# Antibody variants against an Alteromonadales ABM domain-containing protein

The target was an ABM domain-containing protein from Alteromonadales: MQVLELVTFKAKAGTSHEKIIELNELVMEKVKEFQGFIYRSLCYQSTNQSWIDVVYWQDEASAKLAQEQFMQSEVCQQLMSVIDVESTQLQHADILLSSCTQESEQSG

The starting antibody Fv, numbered sequentially along each chain: VH: QVQLVQSGAEVKKPGESVKVSCKASGYIPPNSLAHWVRQAPGQGLEWMGWILPLLGFPQYNEKFKGRVTITADKSTSTAYMELSSLRSEDTAVYYCARSFRGIWYWGQGTTVTVSS VL: DIQMTQSPSSLSASVGDRVTITCKASQNINNDLAWYQQKPGKAPKLLISSATTLRSGVPSRFSGSGSGTDFTLTISSLQPEDFATYFCQQLYELPLTFGQGTKVEIK

All structures and binding effects here are computational predictions; none was measured experimentally.

## Heavy-chain L33V, L54V and L55F

Heavy-chain L33V, L54V and L55F were together expected to lower affinity sharply. In the starting design, L33 lay against target V85. In CDR-H2, L54 covered target T88, Q89 and L90, while L55 met V7, T88 and L90 and hydrogen-bonded to Q67 through its backbone. The variant had no reliable binding pose. Two shortened side chains and a bulkier one may have spoiled this close fit.

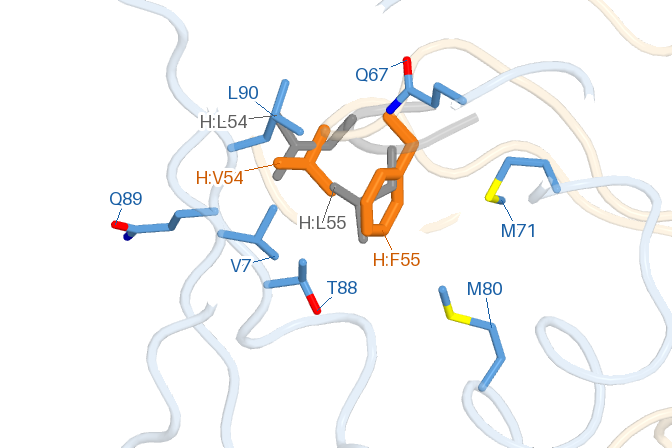
Heavy-chain L54V and L55F near target V7, T88, Q89 and L90, with old side chains gray, new ones orange and target residues blue. The close-ups each come from a single predicted structure, whose polar contacts are dashed; only those that persist from model to model count as bonds in the text.

## Heavy-chain N31F, L54V and G56T

For predicted binding, heavy-chain N31F, L54V and G56T were very harmful. N31 had hydrogen-bonded to the backbone of target E86, which a phenylalanine side chain cannot do. G56 had grazed target Q67 and M71, where threonine might crowd the loop, and valine again shortened position 54. With no dependable pose, these possible causes could not be separated.

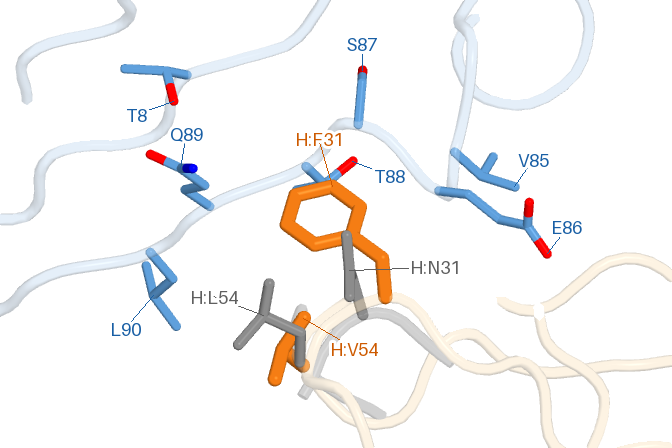
Heavy-chain N31F and L54V, overlaid on the earlier pose, near target E86 and T88 to L90.

## Heavy-chain L33V and L55F

Heavy-chain L33V with L55F greatly destabilized the modelled complex. Although L54 was left intact, the antibody again found no convincing placement. Either the reduced reach toward target V85 or the rigid ring introduced beside V7, T88 and L90 could have been responsible.

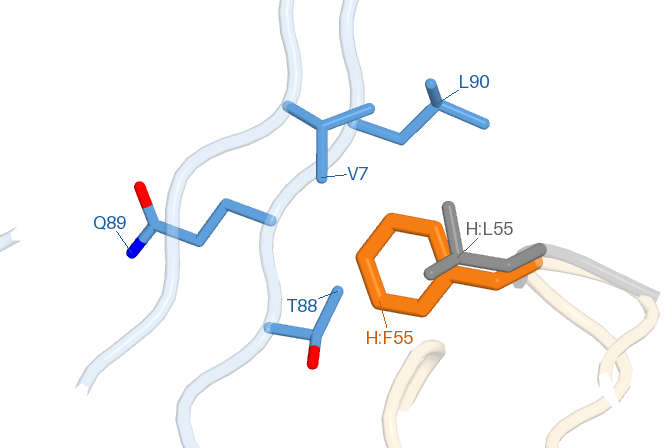
Heavy-chain L55F, overlaid on the earlier pose, beside target V7, T88, Q89 and L90.

## Heavy-chain F57L and Q59Y

The predicted affinity of the heavy-chain F57L and Q59Y variant came out ahead, making it the running best. L57 kept phenylalanine's hydrophobic partners, target F70, M71, C76 and M80. Q59 had touched target M80 and hydrogen-bonded to the Q77 backbone; Y59 instead lay against Q77 and S81.

Elsewhere, the heavy-chain Y60 backbone gained a hydrogen bond to target Q77, heavy-chain K65 formed a salt bridge with E74, and light-chain L94 reached S81. Heavy-chain L55 lost its bond to Q67. The broader grip on this helical surface plausibly explained the gain, though neither replacement was tested alone.

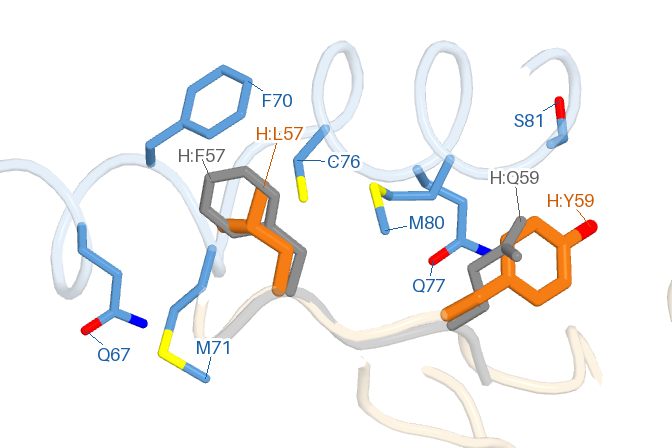
Heavy-chain F57L and Q59Y with target F70, M71, C76, Q77, M80 and S81.

## Heavy-chain L54V and F100H

Heavy-chain L54V with F100H seemed to hurt predicted binding badly, leaving no trustworthy pose. Valine is shorter and branches nearer the backbone than leucine, so it may have fitted poorly over target T88 to L90. In CDR-H3, histidine offered a smaller, more polar ring where F100 had rested on target E86.

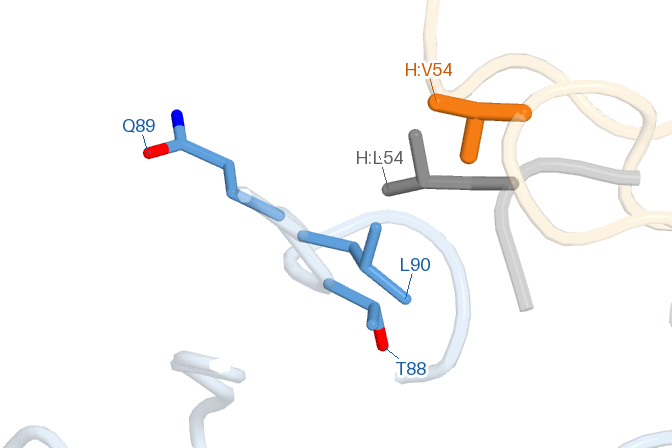
Heavy-chain L54V beside target T88, Q89 and L90.

## Heavy-chain L33V, L57F and R101K

The modelled interaction benefited from heavy-chain L33V, L57F and R101K, and this variant became the running best, retaining Y59. The restored F57 added target Q67 to the four partners of L57, perhaps because a ring covered more surface. K101 kept arginine's backbone hydrogen bond to target E86, whereas V33 only brushed V85 and E86, which L33 had packed against.

No single replacement could take the credit. Still, valine was tolerated at 33 here, shifting suspicion for the earlier paired loss toward L55F.

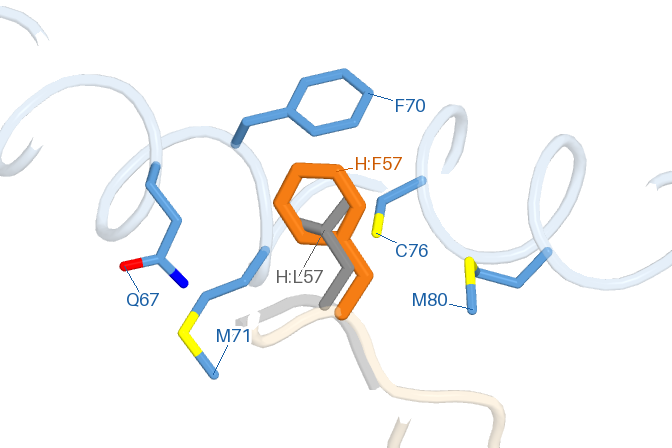
Heavy-chain L57F among target Q67, F70, M71, C76 and M80.

## Heavy-chain L55F and G56L

Heavy-chain L55F and G56L were expected to weaken binding severely. In the running best, L55 sat against target V7, T88 and L90, and the G56 backbone hydrogen-bonded to Q67. No reliable pose survived. Enlarging both neighbors may have crowded the site or cost the loop a conformation that glycine allowed.

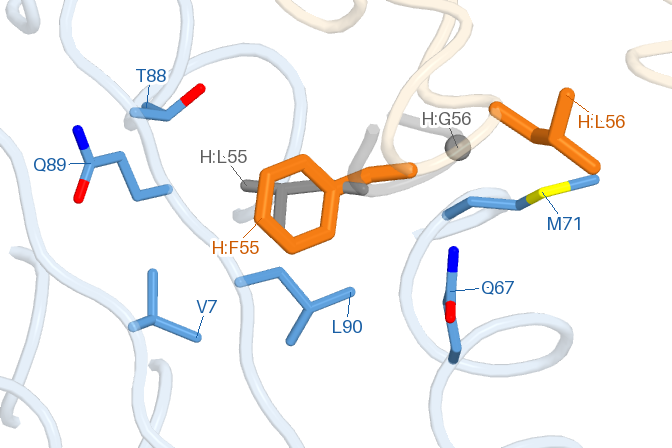
Heavy-chain L55F and G56L near target V7, Q67, M71, T88 and L90.

## Heavy-chain Y59W and light-chain Y92W

Heavy-chain Y59W with light-chain Y92W was strongly detrimental to predicted binding. Yet W59 kept tyrosine's contacts with target Q77, M80 and S81 and added a hydrogen bond to the Q77 backbone. Light-chain W92 preserved the backbone bond to target K12. The contacts did not explain the loss.

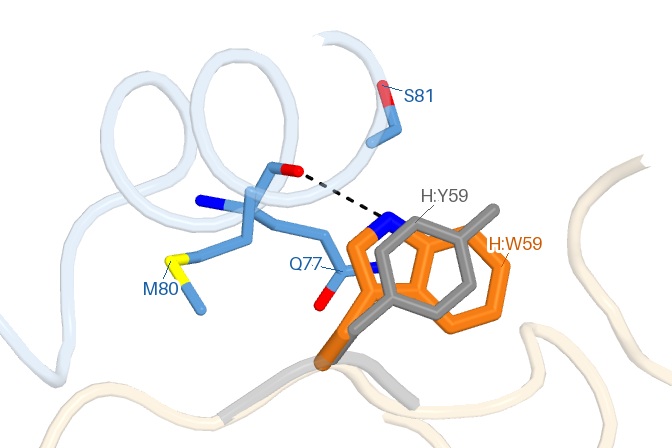
Heavy-chain Y59W against target Q77, M80 and S81.

## Heavy-chain N31D, L55I and P58A

Heavy-chain N31D, L55I and P58A markedly destabilized the predicted complex, whose pose became uncertain. Aspartate removed the side-chain donor of N31 and put a negative charge near target E86. Isoleucine moved the branch of the side chain facing target V7, T88 and L90, and alanine removed the proline ring that had touched M71. Any of these could have mattered.

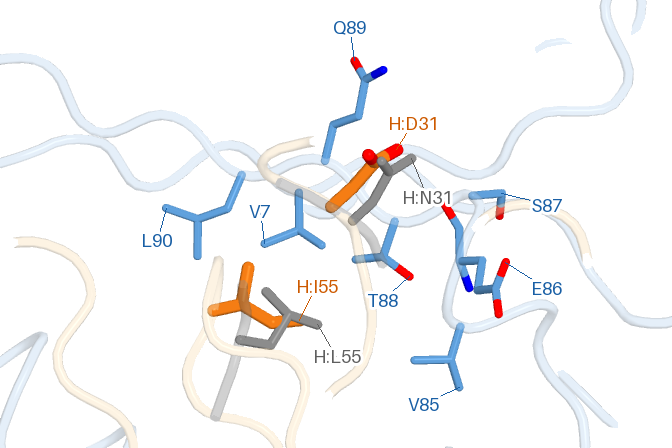
Heavy-chain N31D and L55I near target V7, E86, T88 and L90.

## Heavy-chain L55F and F100K, and light-chain R55Q

With heavy-chain L55F and F100K plus light-chain R55Q, predicted affinity fell far behind the running best, and no pose was dependable. Light-chain R55 had made no consistent target contact, so the heavy-chain replacements were likelier causes. Lysine might seem suited to target E86, but it removed the ring that packed there, and any benefit could have been masked by L55F.

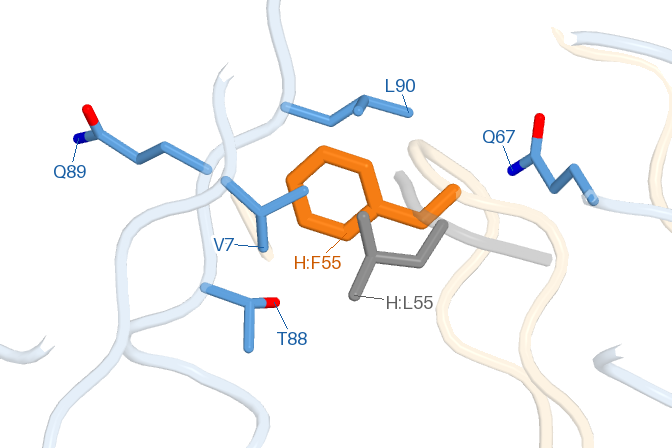
Heavy-chain L55F near target V7, Q67, T88 and L90.

## Heavy-chain L55G and light-chain L94A

Heavy-chain L55G with light-chain L94A appeared to do great damage to predicted binding. Glycine left no side chain to meet target V7, T88 and L90, and alanine shortened the residue that had reached S81. Losing packing in both places probably explained why no credible pose emerged.

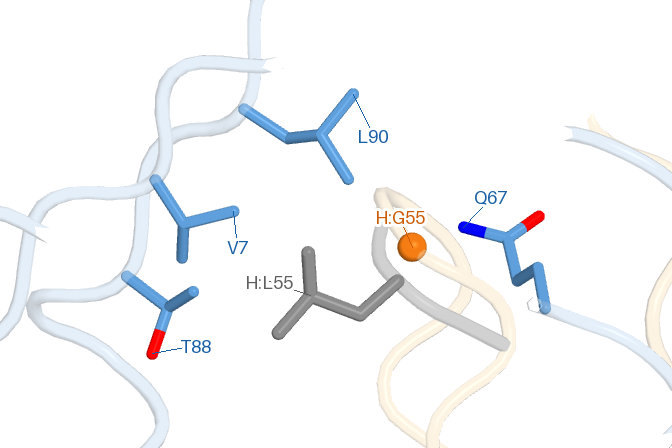
Heavy-chain L55G beside target V7, Q67, T88 and L90.

## Heavy-chain Y59Q and light-chain L94D

The modelled interaction suffered heavily with heavy-chain Y59Q and light-chain L94D, and lacked a reliable pose. Both original residues had touched target S81, with Y59 also covering Q77 and M80. Glutamine had supported a pose in the starting design, so the likelier trouble was placing aspartate against that helix, alone or combined with losing the ring.

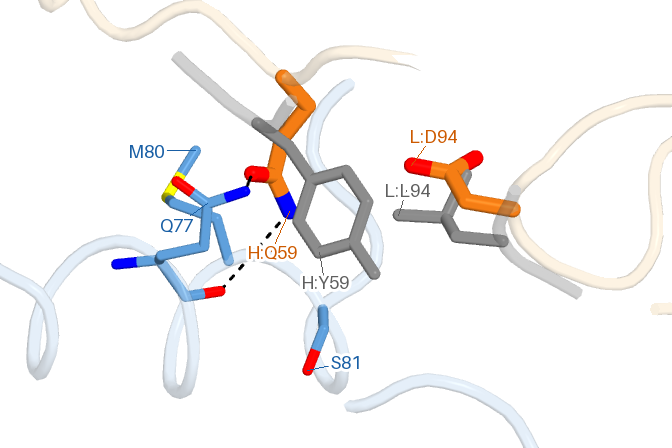
Heavy-chain Y59Q and light-chain L94D near target Q77, M80 and S81.

## Heavy-chain L55Q and Y59L

Heavy-chain L55Q and Y59L were expected to reduce affinity greatly. Glutamine brought a polar amide to the largely nonpolar patch at target V7, T88 and L90, while leucine removed the flat ring over Q77, M80 and S81. Either could have accounted for the absence of a convincing pose.

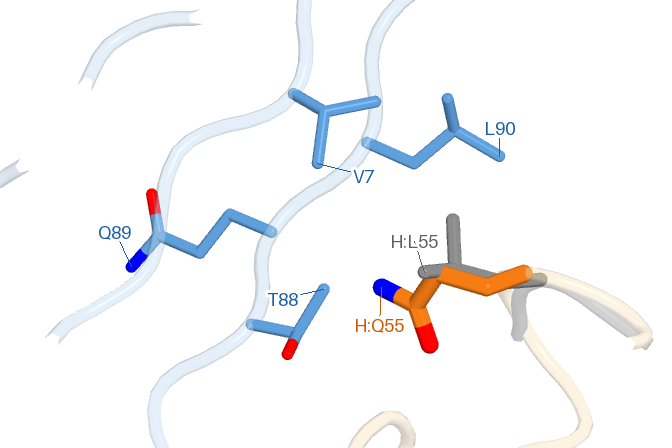
Heavy-chain L55Q, overlaid on the earlier pose, beside target V7, T88, Q89 and L90.

## Heavy-chain K101R and light-chain E93D

For predicted binding, heavy-chain K101R with light-chain E93D made little difference, and the running best stayed. Both residues at 101 bonded to target E86 through their backbone, which may explain the tolerance. Light-chain D93 formed a salt bridge with target K12, which E93 had only grazed, but the pair brought no clear net gain.

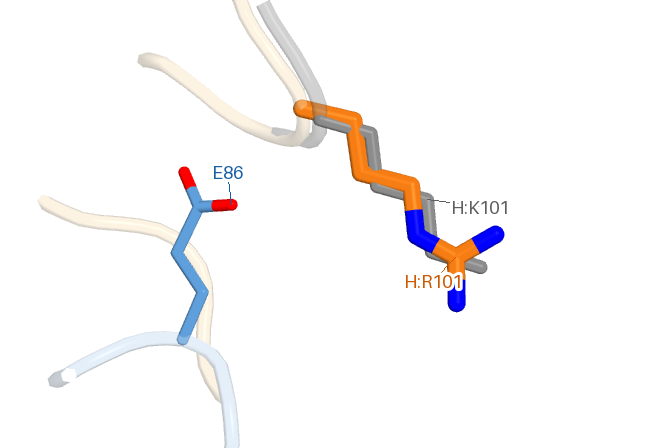
Heavy-chain K101R beside target E86.

## Heavy-chain L55Q and light-chain Y92L

Heavy-chain L55Q with light-chain Y92L severely destabilized the modelled complex, leaving its pose unresolved. Light-chain Y92 had bonded to target K12 through its backbone, which leucine could in principle also do. The polar residue facing target V7, T88 and L90 was thus the stronger suspect, although losing the tyrosine ring may have contributed.

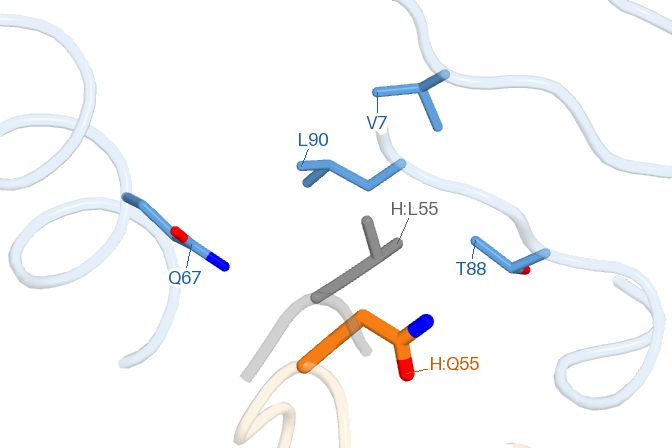
Heavy-chain L55Q near target V7, Q67, T88 and L90.

## The final design and the target's preferences

The best design overall carried heavy-chain L33V, Q59Y and R101K, with F57 restored. It had a confidently modelled interface and was predicted to bind far better than the starting antibody.

Its sequence: VH: QVQLVQSGAEVKKPGESVKVSCKASGYIPPNSVAHWVRQAPGQGLEWMGWILPLLGFPYYNEKFKGRVTITADKSTSTAYMELSSLRSEDTAVYYCARSFKGIWYWGQGTTVTVSS VL: DIQMTQSPSSLSASVGDRVTITCKASQNINNDLAWYQQKPGKAPKLLISSATTLRSGVPSRFSGSGSGTDFTLTISSLQPEDFATYFCQQLYELPLTFGQGTKVEIK

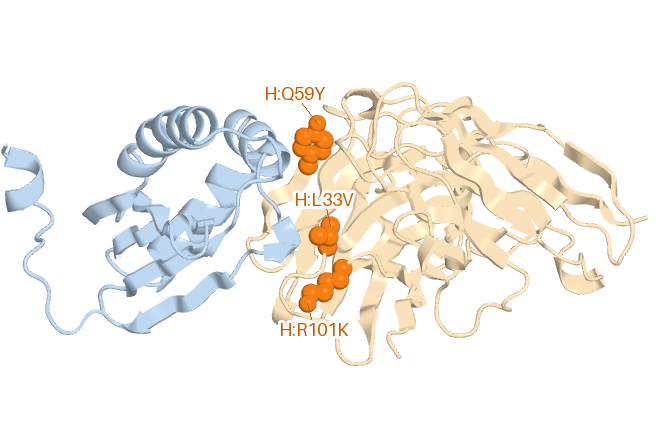
The whole final complex, with the target pale blue, the antibody pale orange and side chains that differ from the start as orange spheres.

The predictions favored a hydrophobic heavy-chain CDR-H2, with L54 and L55 against the target's strand residues and T88, and W50 and L52 beside V85. Every variant altering 54 or 55 lost its pose, though always with other replacements present. Position 57 accepted leucine or phenylalanine against target F70, M71, C76 and M80. The best design used phenylalanine, flanked by G56 and P58, with Y59 over Q77, M80 and S81.

Around that core, the models favored keeping heavy-chain N31 and F100 at target E86, heavy-chain K65 opposite E74, and light-chain L94 at S81. Backbone hydrogen bonds came from heavy-chain G56, Y60 and K101 and light-chain Y92. Heavy-chain 33 tolerated leucine or valine, and 101 either lysine or arginine.

The predictions argued against shortening heavy-chain L54, changing the size, branching or polarity of L55, or enlarging G56. The paired tryptophans at heavy-chain 59 and light-chain 92, and variants that shortened or charged light-chain L94, were also disfavored. An extra hydrogen bond or salt bridge did not guarantee better predicted binding.